# Substitutions in a minibinder for a CAP domain

The target is a CAP domain-containing protein from Rhodobacterales.

Target sequence: MRLTKSIVALALGSAILAGCNNTGSAPGPEEVRASVSVAPRAELVAAAIVNAQRKRMGLAELEYAPQVSGIARLFASEVSNQTSLSHQSASGAGPGDRLAAGGVQACTFAENIARGQTSPEDVVQSWMASPPHRANILNSRATQYGLGYDPEGQAWVLLLVKPC

Starting binder sequence: MDKEEFLELLENAKAYSDGSYINAQFDSLEDVFEYVYNYLEAAGDYSLESFKEVLRKLFPDYDEEDLDEMLDELYEEFKEYAEEKEQ

The two are predicted to dock like this:
Amino acid sequence: MRLTKSIVALALGSAILAGCNNTGSAPGPEEVRASVSVAPRAELVAAAIVNAQRKRMGLAELEYAPQVSGIARLFASEVSNQTSLSHQSASGAGPGDRLAAGGVQACTFAENIARGQTSPEDVVQSWMASPPHRANILNSRATQYGLGYDPEGQAWVLLLVKPC
Amino acid sequence: MDKEEFLELLENAKAYSDGSYINAQFDSLEDVFEYVYNYLEAAGDYSLESFKEVLRKLFPDYDEEDLDEMLDELYEEFKEYAEEKEQ
Repeated sequence: MRLTKSIVALALGSAILAGCNNTGSAPGPEEVRASVSVAPRAELVAAAIVNAQRKRMGLAELEYAPQVSGIARLFASEVSNQTSLSHQSASGAGPGDRLAAGGVQACTFAENIARGQTSPEDVVQSWMASPPHRANILNSRATQYGLGYDPEGQAWVLLLVKPC
Repeated sequence: MDKEEFLELLENAKAYSDGSYINAQFDSLEDVFEYVYNYLEAAGDYSLESFKEVLRKLFPDYDEEDLDEMLDELYEEFKEYAEEKEQ
């Protein structure tokens, strides 16, 4: 039993740590599609508030993208369980990797995440009061959005995209 | 670095912190100034130091000393942009 710590990690990670690229670990298009079956009221209200903020600033409204919302919703479930907020999934996949794995080709994309806000009004207000989150919402280059809410951990994910 | 070199960086701008993330292909300085303006408006601080801090976040892989010299020049253009946005 003179095995290195690498062998112990191998024993624990043989099925979990596949060592694939980040895109290969993110949900694929069919899994994302399954997550989009019905948008919760909270997601619809938050998105309407985001678009109201954009309209107030003279920007075009973002178009709902069901596939982007499915990606956001699946990641919101992960965010609920994170020790501290991160744009990286447990596999190391960032927002671009998750979009690509879900079948979304975006030339510009941004992601806002939050946890603990219990209403759509609170989450959007918090984002608009935060400099980097506000800059993402008011980016005129974005044309589509997806929004996910996980009520278990009160986690919110907003993806803003400009398709290629 | 000069302005033409800086404009080439716009195709791969990205930043993240505290639950926000952006990866953008900015088409122009005006697009970058829009992002920075909306950031700094929420912060309530349009200082040169805050302007530089936001742009350093957008270009985290670039040498800060080279970037900072260009940012001093761009700040004067940004102030004009910000004044026009306020009317």

Every structure and every change in binding here comes from a computer model judging predicted interfaces, not from measurement.

## 1. What do methionine at 23 and glutamate at 43 do?

The first mutant has methionine in place of Asn23 and glutamate in place of Ala43. Asn23, on the binder's second strand, shares a backbone hydrogen bond with the target's Phe109 and rests against it. Ala43, in the second helix, touches the target's Pro131.

The pair is predicted to impair binding, so the starting design remains the reference, the design to beat. No reliable bound structure emerges. A charged glutamate may sit poorly against proline, but either substitution could be responsible.

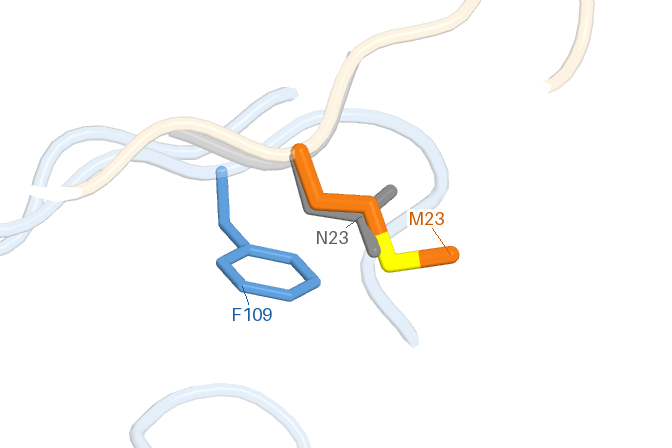
Methionine in place of Asn23 near the target's Phe109, with the old side chain gray, the new one orange and target residues blue, as in all close-ups. Throughout, dashed lines are the polar contacts of just the one model drawn; the text counts only contacts that most of the models share.

## 2. How do glutamates at 14 and 27 fare?

Glutamate goes in place of both Lys14 and Asp27. Lys14, on the first strand, has no lasting contact with the target, while Asp27, in a loop, forms a salt bridge with the target's Arg141.

This mutant scores above the start and becomes the reference. Glu27 keeps the salt bridge and also lies against Arg141, as the binder's Asp31 now does. Glu14 has no lasting contact either. The longer acid at 27 may fit the arginine better, though the charge reversal at 14 could also contribute.

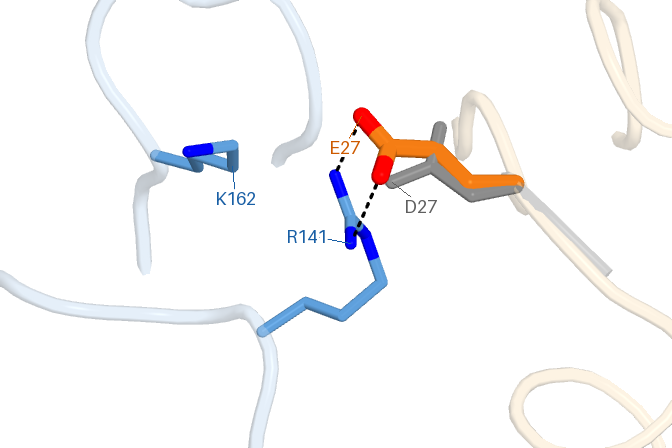
Glutamate in place of Asp27, with the target's Arg141 and Lys162.

## 3. What happens when Tyr21 and Glu34 are trimmed?

Here phenylalanine stands in place of Tyr21 and aspartate in place of Glu34. Tyr21, on the second strand, nestles against the target's His87, Pro95 and Phe109, and its backbone hydrogen-bonds to Glu111 and Asn136. Glu34, in the second helix, touches the target's Ser140 and hydrogen-bonds to its side chain and backbone.

The mutant scores below the reference. Phe21 keeps the tyrosine's contacts, but Asp34 retains only the bond to the serine side chain, and the binder's Gln25 loses its backbone bond to the target's Thr108. Aspartate may be too short, although the missing hydroxyl at 21 could matter too.

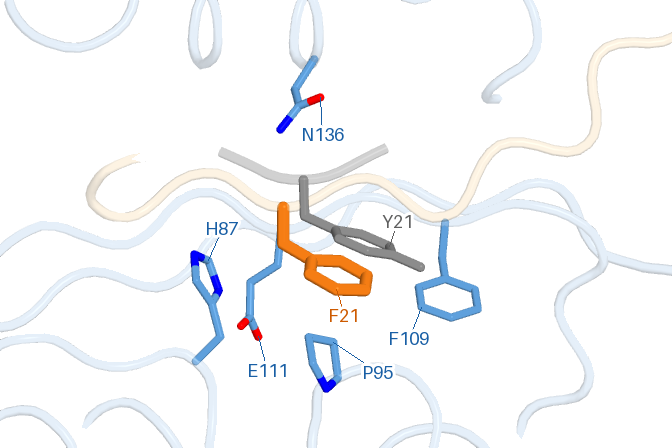
Phenylalanine in place of Tyr21, with the target's His87, Pro95, Phe109, Glu111 and Asn136.

## 4. How does the loop respond to shorter side chains?

This mutant carries serine in place of Gln25 and aspartate in place of Glu27. Gln25 leans on the target's Cys107 and bonds through its backbone to Thr108, while Glu27 lies along Arg141 in a salt bridge.

Predicted binding is about the same, and the reference stays. Ser25 loses Cys107, but its backbone bonds to both Thr108 and Arg141. Asp27 keeps only the salt bridge. Gains and losses may cancel, or these contacts may count for little.

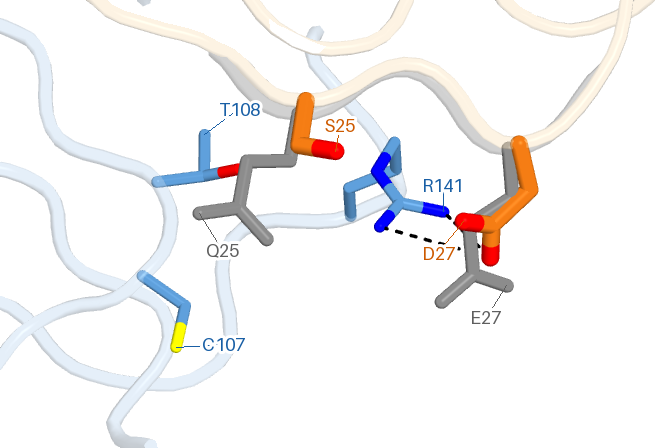
Serine in place of Gln25 and aspartate in place of Glu27, with the target's Cys107, Thr108 and Arg141.

## 5. What if Tyr21 and Tyr35 give up their rings?

The substitutions are asparagine in place of Tyr21 and leucine in place of Tyr35. The ring at 21 meets the target's His87, Pro95 and Phe109, and the one at 35, in the second helix, covers Ala135.

Together they are predicted to impair binding severely, and the model cannot place the binder with confidence. A small polar asparagine probably fails to cover the ring-lined patch, though the leucine may share the blame.

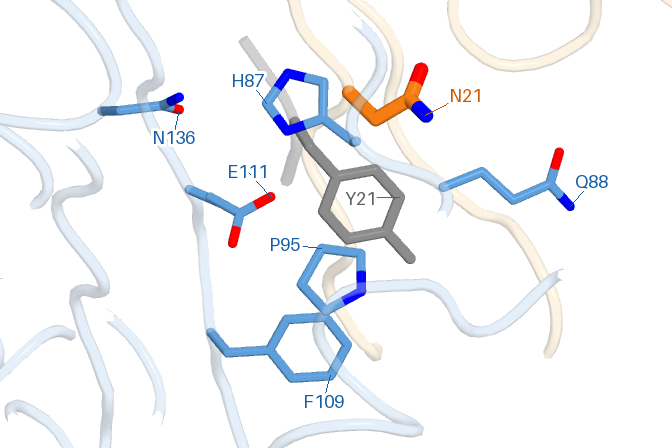
Asparagine in place of Tyr21, with the target's His87, Gln88, Pro95, Phe109, Glu111 and Asn136.

## 6. What if the same tyrosines lose only their hydroxyls?

Now phenylalanine goes in place of both Tyr21, beside the target's His87, Pro95 and Phe109, and Tyr35, beside its Ala135.

The result scores below the reference. Both phenylalanines make the same contacts as the tyrosines, so the contacts do not explain the drop. At least one hydroxyl seems useful, but the pair cannot reveal which.

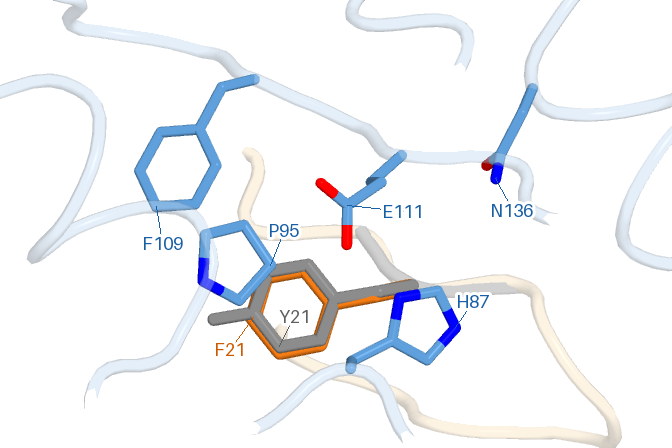
Phenylalanine in place of Tyr21, shown with His87, Pro95, Phe109, Glu111 and Asn136 of the target.

## 7. What does a side chain at 19 do?

The only substitution is leucine in place of Gly19, in the loop leading into the second strand. The glycine's backbone hydrogen-bonds to the target's His87, His133 and Ile113.

Leucine scores far below the reference and yields no dependable complex. Glycine allows a close approach and backbone angles that other residues find costly, so leucine probably crowds the target or distorts the turn.

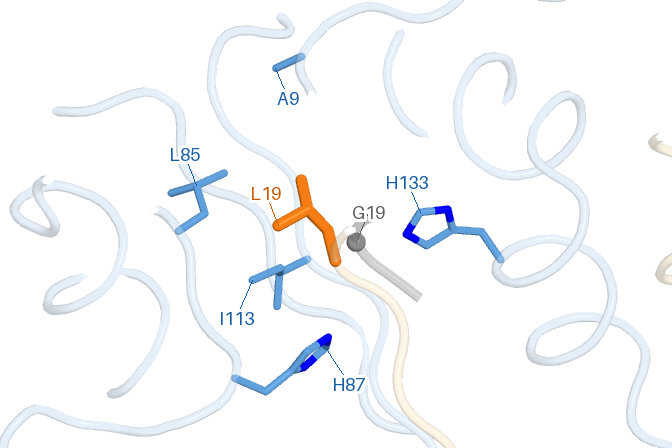
Leucine in place of Gly19, with the target's Ala9, Leu85, His87, Ile113 and His133.

## 8. How do serine at 23 and phenylalanine at 39 fare?

This mutant combines serine in place of Asn23 with phenylalanine in place of Tyr39. Asn23 pairs with the target's Phe109, and Tyr39, in the second helix, lies across its Pro131, Pro132 and Ala135.

The combination is predicted to impair binding. Both new residues preserve the old contacts, leaving no evident cause and no way to assign the loss to either one.

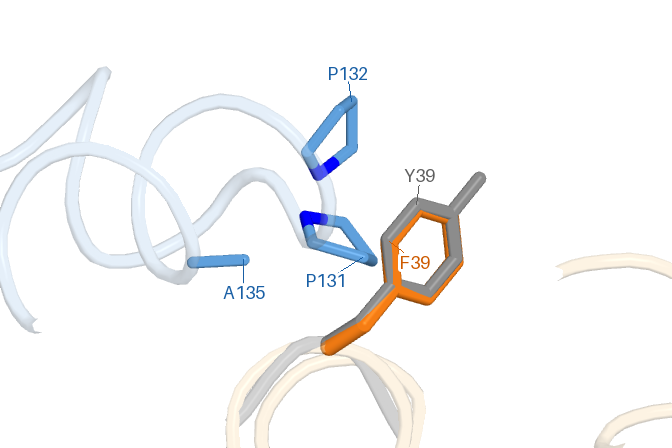
Phenylalanine in place of Tyr39, with the target's Pro131, Pro132 and Ala135.

## 9. What does glutamine do at 39?

Glutamine in place of Tyr39 is the sole substitution, removing the ring that rests on the target's Pro131, Pro132 and Ala135.

It scores below the reference. Gln39 reaches the same residues, but the binder's Tyr35 loses Ala135 and its Ala42 loses Pro131. Farther off, the backbone bond to the target's Thr108 shifts from Gln25 to Asn23, and Gln25 bonds to the backbone of Cys107. A flat ring probably seats the helix on this nonpolar surface better than a flexible amide does.

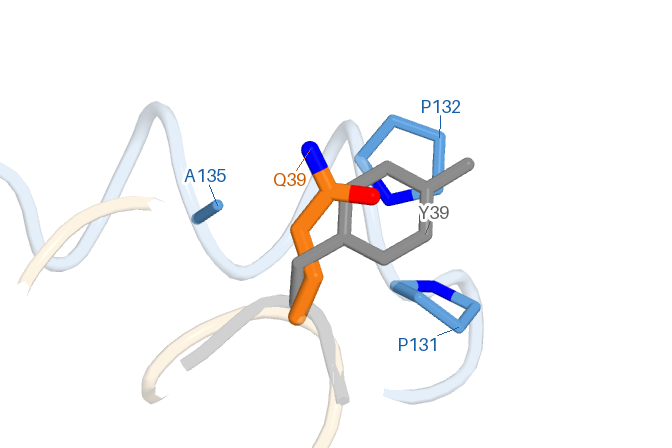
Glutamine in place of Tyr39, with the target's Pro131, Pro132 and Ala135.

## 10. What does leucine do at 23?

This time leucine goes in place of Asn23, the strand residue that touches the target's Phe109 and pairs with its backbone.

The substitution is predicted to impair binding. Leu23 keeps both interactions and gains a backbone bond to the target's Thr108, while the binder's Gln25 loses its own. The strand's end may shift unfavorably, and a more hydrophobic neighbor for Phe109 is apparently not enough to help.

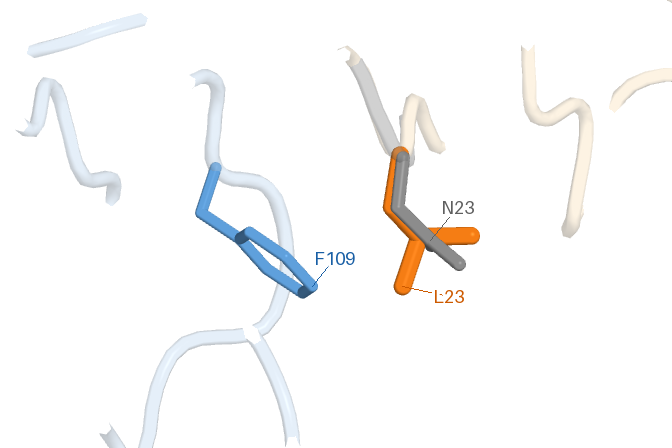
Leucine in place of Asn23, beside the target's Phe109.

## 11. What comes of lengthening the acid at 31?

The mutant has glutamate in place of Asp31, a residue of the second helix that touches the target's Arg141 and forms a salt bridge with it.

Glutamate is predicted to improve binding, and this mutant becomes the reference. The contacts are unchanged, so the reason is uncertain. The extra methylene may ease the salt bridge's geometry, and glutamate generally suits a helix better than aspartate.

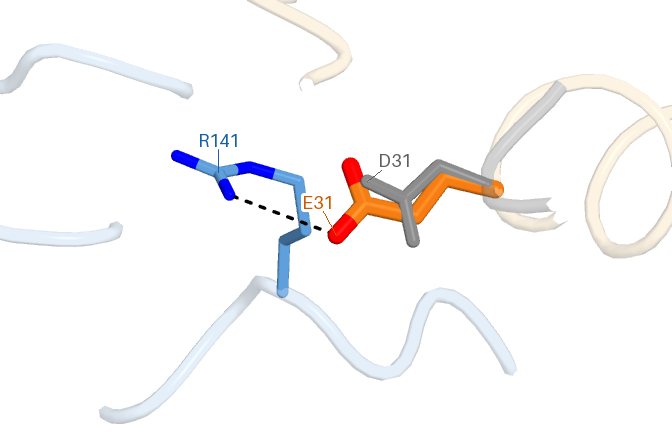
Glutamate in place of Asp31, beside the target's Arg141.

## 12. How do different rings at 21 and 39 fare?

Tryptophan goes in place of Tyr21, which sits against the target's His87, Pro95 and Phe109. Histidine goes in place of Tyr39, which covers its Pro131, Pro132 and Ala135.

This mutant scores far below the reference, with no trustworthy binding arrangement. Tryptophan may be too bulky for its site, or histidine too small and polar for the prolines, or both.

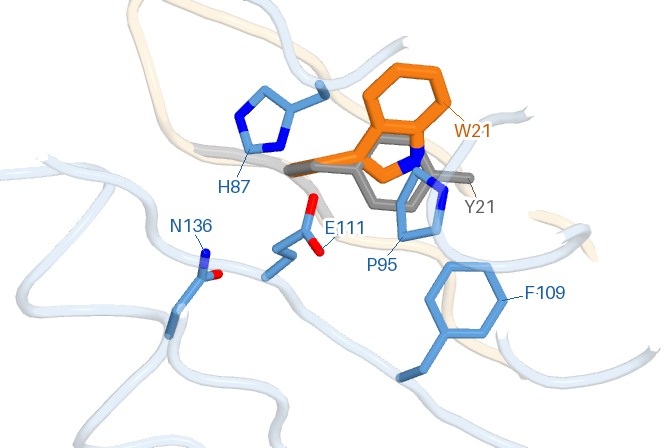
Tryptophan in place of Tyr21, with the target's His87, Pro95, Phe109, Glu111 and Asn136.

## 13. What do charges at 23 and 25 do?

The substitutions are lysine in place of Asn23 and aspartate in place of Gln25. Asn23 pairs with the target's Phe109. In the current reference, Gln25 touches Cys107 and bonds through its backbone to Thr108 and Arg141.

The pair is predicted to improve binding greatly and becomes the new reference. Lys23 makes the same contacts as asparagine. Asp25 keeps the glutamine's contacts and adds a side-chain hydrogen bond to Thr108 and a salt bridge with Arg141, and the binder's Phe26 now meets that arginine too. These additions suggest a role for the aspartate, but neither substitution is tested alone.

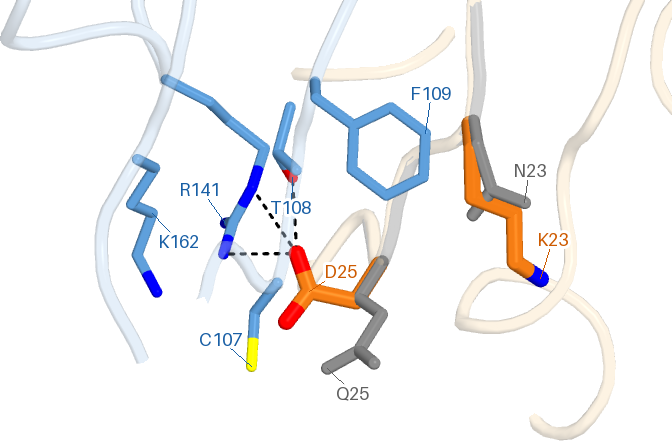
Aspartate in place of Gln25 and lysine in place of Asn23, with the target's Cys107, Thr108, Phe109, Arg141 and Lys162.

## 14. What happens with glycine at 38?

This mutant has glycine in place of Asn38, which sits in the second helix against the target's Ala135 and Leu138.

It scores far below the reference. Gly38 only grazes Arg134 and Ala135 and no longer reaches Leu138, while the binder's Tyr16 loses touch with the target's His87. Removing the side chain likely leaves a gap, and glycine may also loosen the helix.

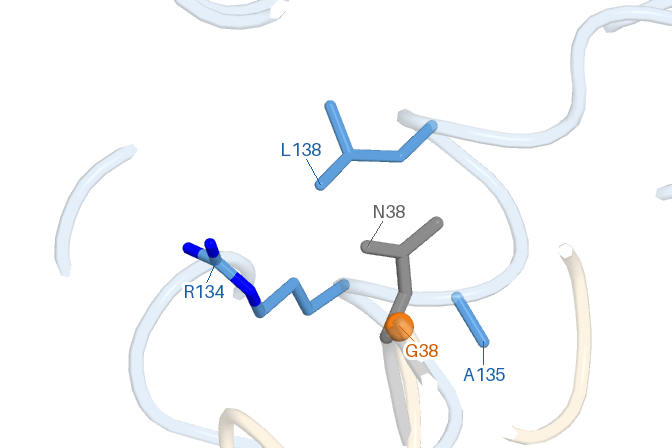
Glycine in place of Asn38, with the target's Arg134, Ala135 and Leu138.

## 15. What about serine at 11 together with glycine at 38?

Serine in place of Glu11, a loop residue with no lasting target contact, accompanies glycine in place of Asn38, the neighbor of the target's Ala135 and Leu138.

A large loss of binding is predicted. Ser11 makes no lasting contact, Gly38 merely brushes the target's Arg134, and the binder's Glu34 loses its bond to the backbone of Ser140. Since glycine alone also causes a large drop, it is the likely culprit.

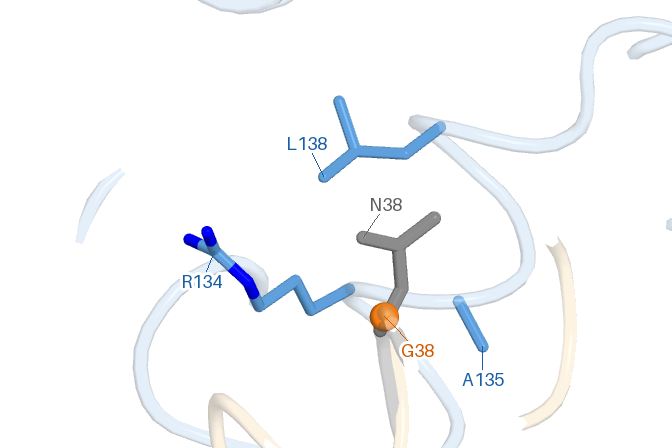
Glycine in place of Asn38, shown with Arg134, Ala135 and Leu138 of the target.

## What this target wants from a binder

The best design is mutant 13, which scores far above the start and has a confidently predicted interface. It carries glutamate in place of Lys14, Asp27 and Asp31, lysine in place of Asn23, and aspartate in place of Gln25.

Final binder sequence: MDKEEFLELLENAEAYSDGSYIKADFESLEEVFEYVYNYLEAAGDYSLESFKEVLRKLFPDYDEEDLDEMLDELYEEFKEYAEEKEQ

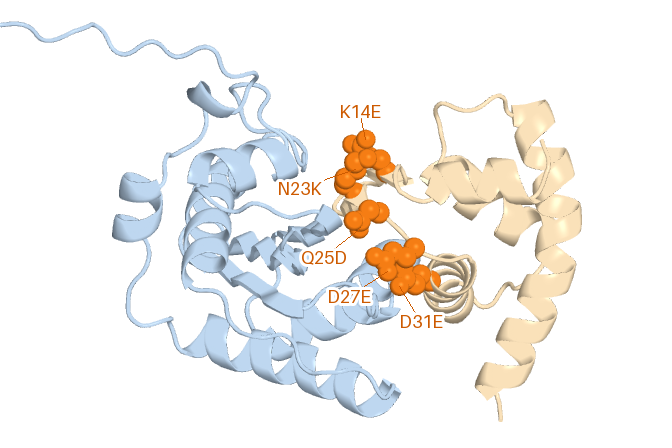
The whole final complex, with the target pale blue, the binder pale orange and the side chains that differ from the start as orange spheres.

The predictions favor a binder whose residues 19 to 23 form backbone bonds with the target's Ile113, Glu111 and Phe109. They favor glycine at 19 and tyrosine at 21, against the target's His87, Pro95 and Phe109. Every mutant that replaces Tyr21 scores lower, though each has a second substitution.

Around the target's Arg141, they favor acids: aspartate at 25, introduced together with Lys23, and glutamate at 27 and 31. Only the gain at 31 is shown on its own.

Along the second helix, they favor keeping Asn38 against the target's Ala135 and Leu138, and Tyr39 across its Pro131 and Pro132. Paired substitutions give weaker support for Glu34, Tyr35 and a small residue at 43.

The clearest things to avoid, by these predictions, are leucine at 19 or 23, glycine at 38 and glutamine at 39.